Part greasy, part charged, this site asks a binder to do two things at once: cover exposed hydrophobic side chains, and give the polar and charged groups around them suitable partners. The target is a pyridoxamine 5'-phosphate oxidase family protein from Clostridium, and the sequence shown may be only one domain of it. The binder is a nanobody, which meets the target mainly through its three variable loops, CDR1, CDR2 and CDR3. All structures and binding outcomes here are computed predictions; none has been measured.

Target sequence: MDFLKEFNRLMEESKNIALATSKDNLPNVRILSYSYDAQDKGVVYFLTFKGTQKTFELEENNKVSFTTIPDGTSEVIRVADAIVSKCEGDIDKIKSIIIKRFPEQEALISNSGHILDFYEIKFNEANVILGPNKTGKVIL

Starting nanobody, the first reference: QVQLVESGGGLVQAGGSLRLSCAASGFTVIRNFMYWYRQAPGKEREWVAAIEPGSDDTEYADSVKGRFTISRDNAKNTVYLQMNSLKPEDTAVYYCYVYVGRSYWGQGTQVTVSA

Residues are numbered sequentially along each chain. In the starting model, binder residues R31 and F33 in CDR1, E52, D57 and E59 in CDR2, and Y97 and Y99 in CDR3 all touch the target. Each variant below is compared with the reference of the moment, which changes only when a variant is predicted to be better.

Does the P53A, D57K variant, with both substitutions in CDR2, weaken or strengthen the association of the binder with the target?

Prediction: Weakens it, by a large margin, so the reference stays. In the reference, D57 packs against target T52 and forms a salt bridge with target K54, while P53 makes only slight contact with I31 and S33. The double variant has no reliably modelled pose. Lysine at 57 would replace attraction to K54 with repulsion, a likely reason, but this pair alone cannot show what P53A contributes.

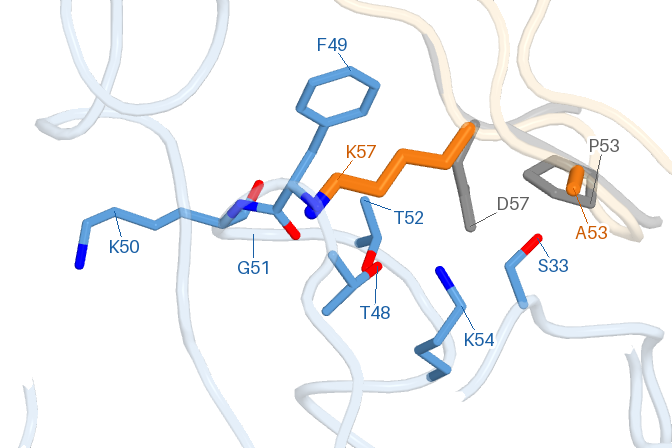
Close-up of P53A and D57K laid onto the earlier design's pose, near target residues S33, T48, F49, K54 and T52, with the old side chains gray, the new ones orange and the target's residues blue. Throughout, dashed lines are the polar contacts of just the one model drawn; some don't hold up in repeat predictions, and the text doesn't count them.

Classify the effect of E59N, a CDR2 substitution, on interface affinity: enhancing, neutral, or detrimental?

Prediction: Neutral, and the reference is unchanged. E59 lies against target F49 and I115, and N59 covers the same two residues. Glutamate's negative charge has no charged partner here, which probably explains why a neutral polar side chain serves equally well.

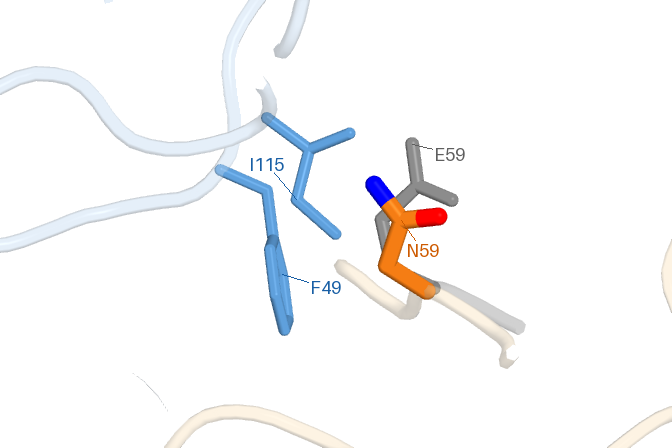
Close-up of E59N beside target residues F49 and I115.

Does the D57K variant, carrying this CDR2 substitution alone, represent an improvement in binding to the target?

Prediction: No, a severe regression; the reference is kept. The contact with target T52 and the salt bridge to K54 are no longer modelled with any confidence. With P53 intact, D57K is enough by itself to cause a large predicted loss. The likely reason is charge: aspartate attracts K54, whereas lysine repels it. Whether P53A adds any harm remains unknown.

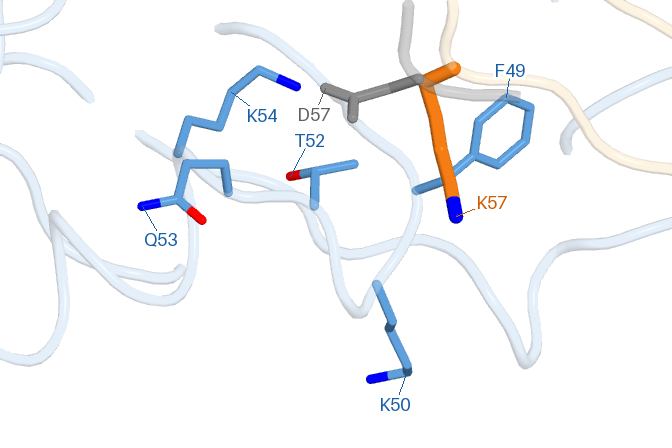
Close-up of D57K near target residues T52, Q53 and K54.

Rate R31S, Y99W, one substitution in CDR1 and one in CDR3, as positive, negative, or null for affinity.

Prediction: Negative, most likely, and strongly so; the reference stands. R31 is a busy residue: its backbone and side chain both hydrogen-bond to target N16, its side chain also reaches the backbone of I69 and P70, and it packs against N16 and I69. Y99 packs against P103 and E104. No dependable pose remains for the variant. Serine is too short to replace arginine's reach, a plausible cause, but the effect of Y99W cannot be separated out.

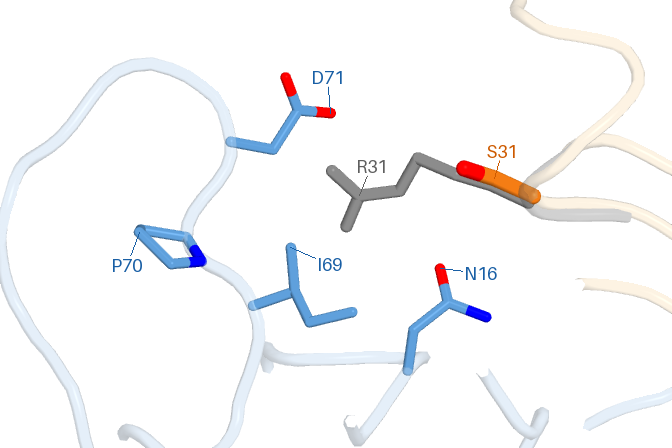
Close-up of R31S laid onto the earlier design's pose, near target residues N16, I69, P70 and D71.

Does the F33I, A50L variant, changing CDR1 and CDR2 together, weaken or strengthen the association of the binder with the target?

Prediction: Weakens it, again by a large margin, and the reference does not move. F33 packs against target L47 and Q105, and the small A50 sits lightly against F49. The modelled interface is lost when both change. Isoleucine gives up an aromatic ring and leucine adds bulk, so either could be at fault; the pair does not say which.

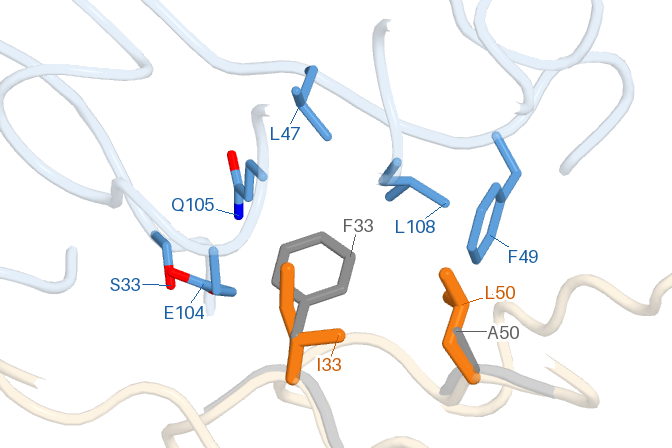
Close-up of F33I and A50L laid onto the earlier design's pose, near target residues L47, F49, Q105 and L108.

Classify the effect of F33W, a CDR1 substitution, on interface affinity: enhancing, neutral, or detrimental?

Prediction: Enhancing, so F33W is carried into the new reference. F33 covers target L47 and Q105; W33 keeps both and also packs against F49 and L108. The larger aromatic surface probably suits this mostly hydrophobic patch by covering more of it.

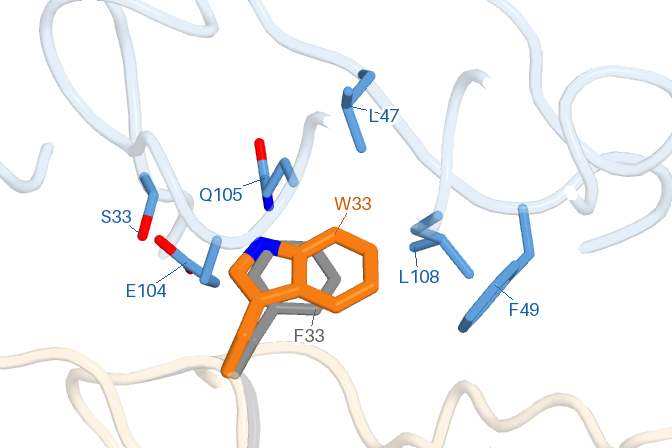
Close-up of F33W among target residues L47, F49, Q105 and L108.

Does the T58Y variant, altered in CDR2, represent an improvement in binding to the target?

Prediction: No; binding is neither better nor worse, and the reference with W33 remains. T58 has only a slight contact with target F49, and so does Y58, despite its much larger ring. Elsewhere, W33 no longer packs against Q105, nor S55 against R30. The added aromatic surface seems to find little to cover.

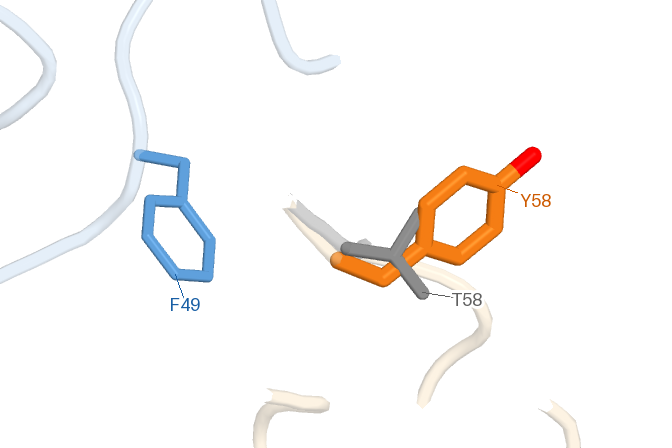
Close-up of T58Y beside target residue F49.

Rate R31Q, a CDR1 substitution, as positive, negative, or null for affinity.

Prediction: Negative, most likely, by a large margin; the reference is retained. R31 holds N16 through its backbone, packs against N16 and I69, and sends its side chain to the backbone of I69 and P70. Q31 merely grazes N16 and S33. Contacts from binder I30 to I31 and from W33 to Q105 also disappear. Glutamine is polar but shorter and uncharged, and apparently cannot stand in for arginine.

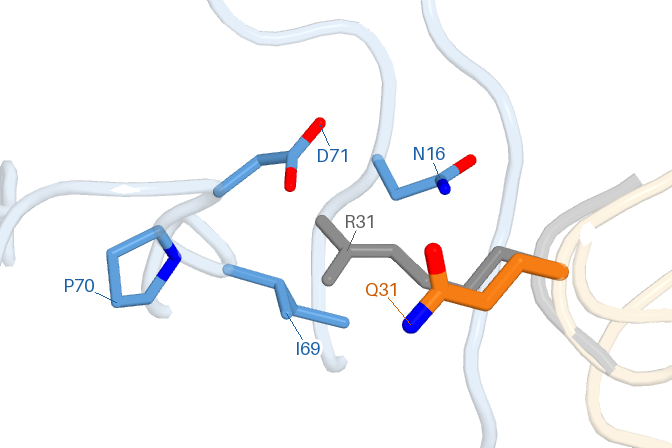
Close-up of R31Q near target residues N16, I69, P70 and D71.

Does the R31K variant, at the same CDR1 position, weaken or strengthen the association of the binder with the target?

Prediction: Weakens it, plainly, leaving the reference in place. K31 keeps the backbone hydrogen bond to target N16 but loses the packing on N16 and I69 and the side-chain bonds to the backbone of I69 and P70. Since lysine preserves the positive charge, charge alone seems insufficient; arginine's larger, multiply bonding head group is probably what matters.

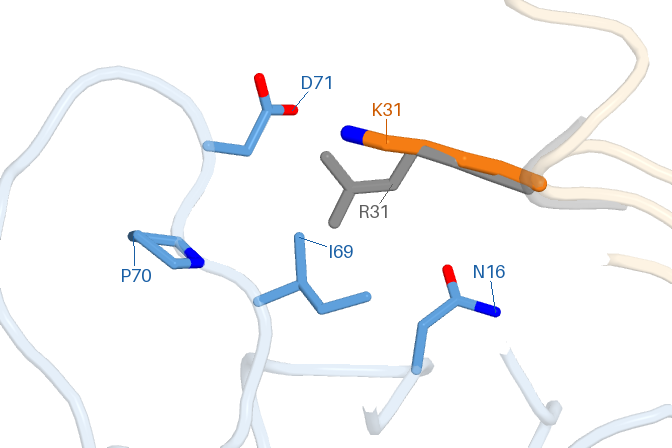
Close-up of R31K near target residues N16, I69, P70 and D71.

Classify the effect of P53S, a CDR2 substitution, on interface affinity: enhancing, neutral, or detrimental?

Prediction: Enhancing; P53S joins F33W in the new reference. P53 packs against target I31, whereas S53 hydrogen-bonds to both the backbone and the side chain of S33. The gain comes even though W33 gives up Q105 and S55 gives up its packing on R30. Exchanging a greasy contact for hydrogen bonds probably suits this polar spot on the strand.

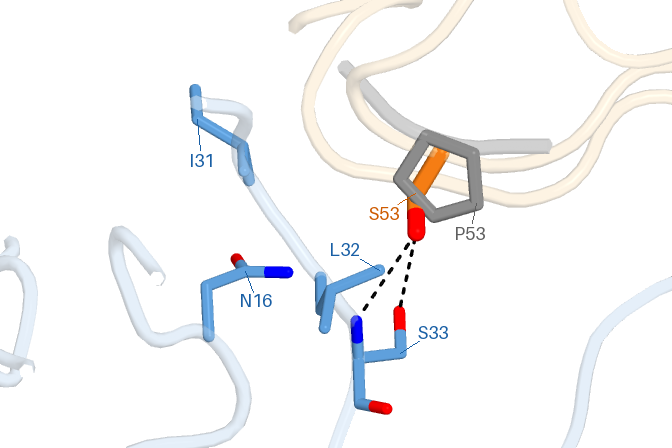
Close-up of P53S near target residues N16, I31, L32 and S33.

Does the S55I variant, another change in CDR2, represent an improvement in binding to the target?

Prediction: No, a marked regression, and the reference holds. S55 lies loosely near target R30, I31 and K54, while I55 packs more firmly against R30. Greater contact therefore does not mean better predicted binding. A hydrophobic side chain may be poorly matched to the charges of R30 and K54, though the contacts do not fully account for so large a drop.

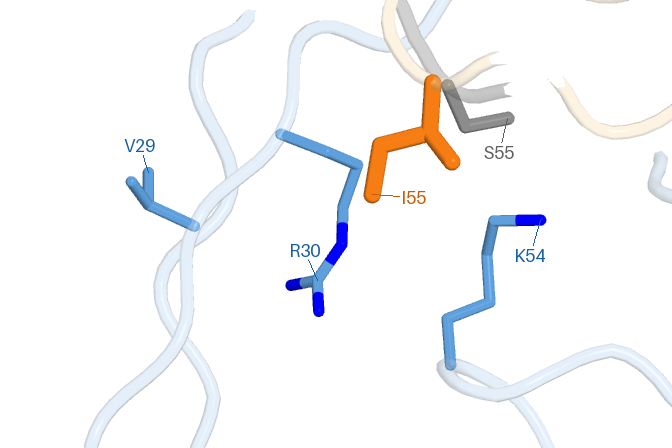
Close-up of S55I near target residues V29, R30 and K54.

Rate G54R, also in CDR2, as positive, negative, or null for affinity.

Prediction: Negative, most likely, and heavily so; the reference is unchanged. G54 has no side chain and only skims target R30 and I31. With arginine there, the model finds no trustworthy arrangement. Bulk in a tight spot is one likely problem, and a positive charge near R30 may be another.

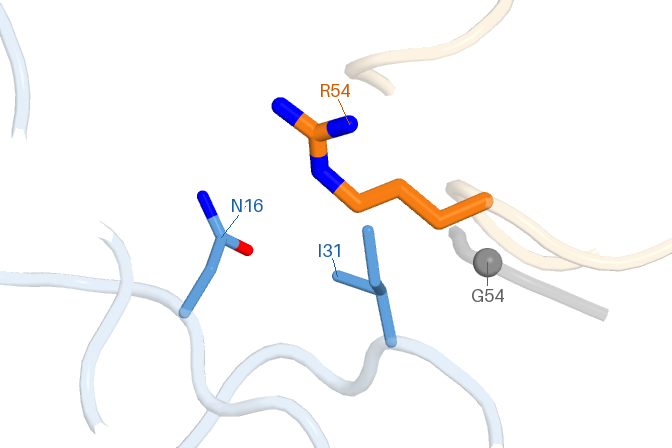
Close-up of G54R near target residues N16 and I31.

Does the E59N, G101D variant, with changes in CDR2 and CDR3, weaken or strengthen the association of the binder with the target?

Prediction: Strengthens it, and both substitutions enter the new reference alongside W33 and S53. N59 covers target F49 and I115 just as E59 does, and neither G101 nor D101 has a steady contact of its own. The visible gain is next door, where the backbone of V100 now hydrogen-bonds to K15. E59N alone was neutral in the starting design, which hints that G101D matters here, but G101D has not been tested by itself.

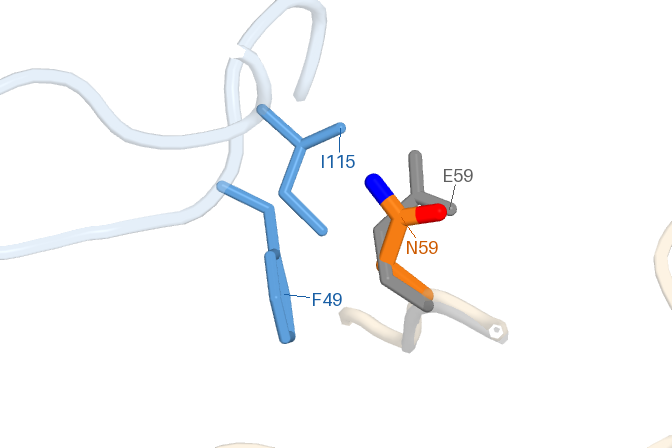
Close-up of E59N beside target residues F49 and I115.

Classify the effect of Y35L, A50I, in CDR1 and CDR2, on interface affinity: enhancing, neutral, or detrimental?

Prediction: Detrimental, to a large degree, so the reference persists. Y35 packs against target E104 and hydrogen-bonds to it; A50 packs against F49. The double variant leaves no well-defined interface. Leucine cannot make the tyrosine's hydrogen bond, a probable cost, but the added bulk at 50 may contribute too.

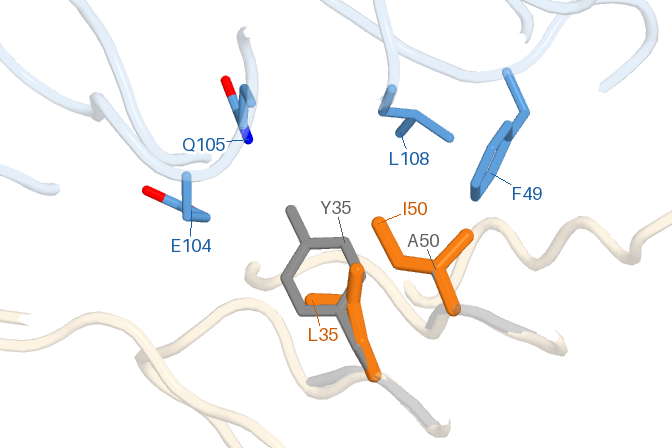
Close-up of Y35L and A50I laid onto the earlier design's pose, near target residues F49, E104, Q105 and L108.

Does the G54W variant, in CDR2, represent an improvement in binding to the target?

Prediction: No, a regression, and the reference stays put. W54 does gain packing on target I31, but R31 pays for it, losing its backbone hydrogen bond to N16, its packing on I69 and its side-chain bond to the backbone of P70. The bulky ring probably disturbs the neighboring arginine's fit.

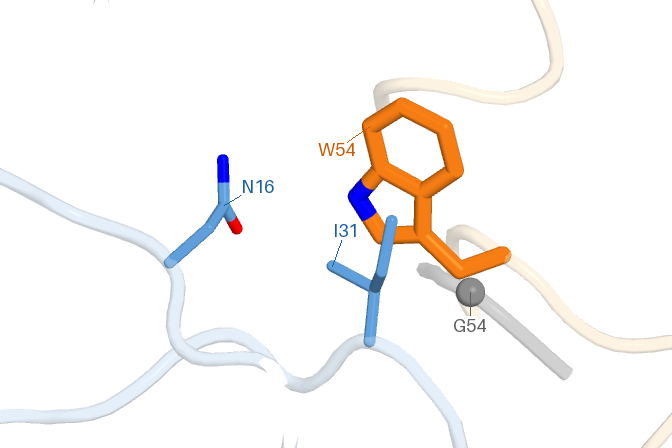
Close-up of G54W near target residues N16 and I31.

Rate Y99E, a CDR3 substitution, as positive, negative, or null for affinity.

Prediction: Negative, most likely, with a large loss; the reference is kept. Y99 and E99 both pack against target P103 and E104, so the list of neighbors barely changes. What changes is the charge: E99 brings a negative group close to the negative E104, and repulsion is the likely cost.

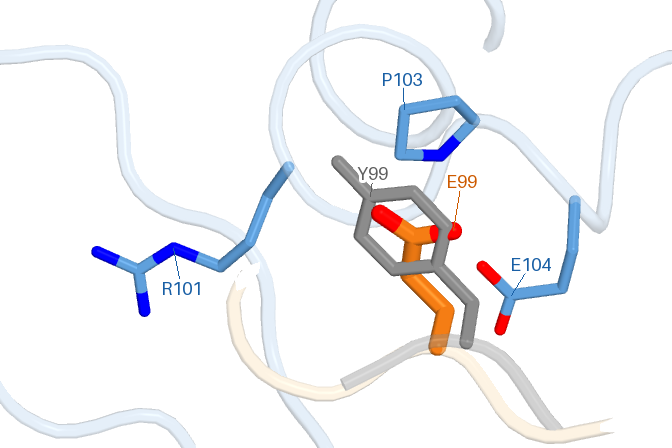
Close-up of Y99E near target residues R101, P103 and E104.

Does the S53G, G54L variant, altering two adjacent CDR2 residues, weaken or strengthen the association of the binder with the target?

Prediction: Weakens it, severely, and the reference is not replaced. S53 hydrogen-bonds to the backbone and side chain of target S33, while G54 lightly touches R30 and I31. No credible pose survives the pair. Glycine has no side chain to make those bonds, and leucine adds bulk at 54; the two effects cannot be divided.

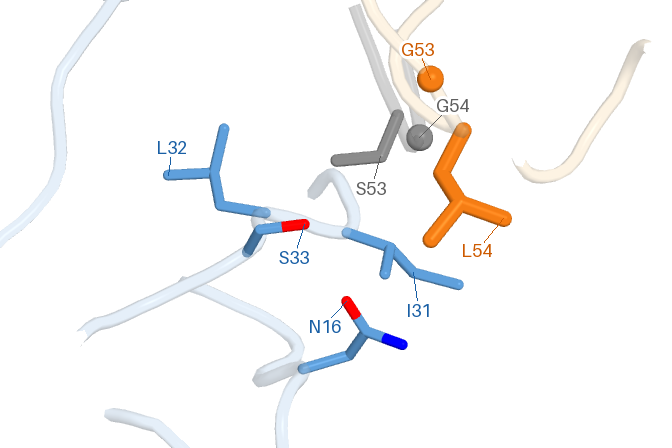
Close-up of S53G and G54L near target residues N16, I31, L32 and S33.

Classify the effect of E52K, a CDR2 substitution, on interface affinity: enhancing, neutral, or detrimental?

Prediction: Detrimental, by a wide margin; the reference remains. E52 hydrogen-bonds to target T48 and to the backbone of F49, packs against both, and forms a salt bridge with K54. The model cannot place the lysine variant confidently. Reversing the charge would set lysine against K54, a likely reason for the loss.

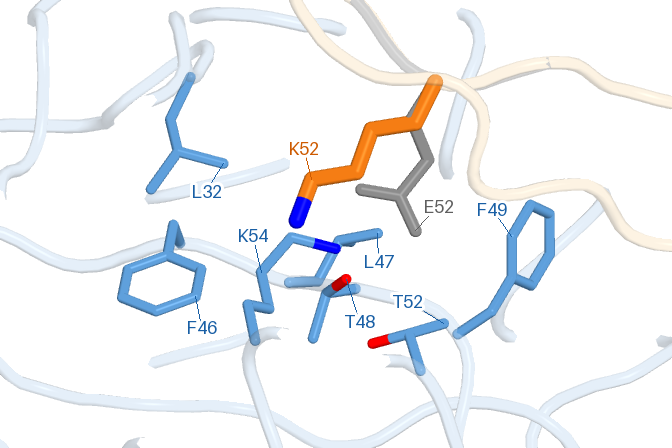
Close-up of E52K laid onto the earlier design's pose, near target residues T48, F49, T52 and K54.

Which design is best overall? It is the last reference, carrying F33W, P53S, E59N and G101D, and it is predicted to bind far better than the starting nanobody, with a confidently modelled interface.

Final nanobody: QVQLVESGGGLVQAGGSLRLSCAASGFTVIRNWMYWYRQAPGKEREWVAAIESGSDDTNYADSVKGRFTISRDNAKNTVYLQMNSLKPEDTAVYYCYVYVDRSYWGQGTQVTVSA

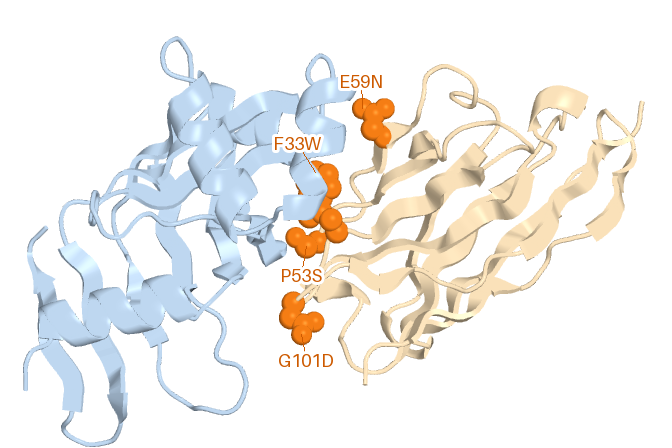
The whole final complex, with the target pale blue, the binder pale orange, and the side chains that differ from the start shown as orange spheres.

What does this target want from a binder? The predictions favor a broad aromatic side chain at binder position 33, where tryptophan covers target L47, F49 and L108, with framework W47 adding contact to L108 and I115. They favor arginine at 31: glutamine and even lysine fare worse, so both reach and bonding capacity seem to count. Negative side chains belong at 52 and 57, facing target K54, and lysine at either position is predicted to be very costly.

A small hydroxyl side chain suits 53, where serine bonds to target S33. Glycine is favored at 54, since arginine and tryptophan both do worse there and leucine fails alongside S53G. Isoleucine is best avoided at 55. Position 59 tolerates either glutamate or asparagine, and 58 gains nothing from a larger ring.

Near target E104, tyrosines at 35, 97 and 99 supply contact without negative charge, and glutamate at 99 is disfavored. Some lessons stay open: Y35L and A50I were tried only together, as were F33I and A50L, so the case for a small residue at 50 is suggestive rather than settled. Aspartate at 101 looks promising, but its benefit has been seen only in company with E59N.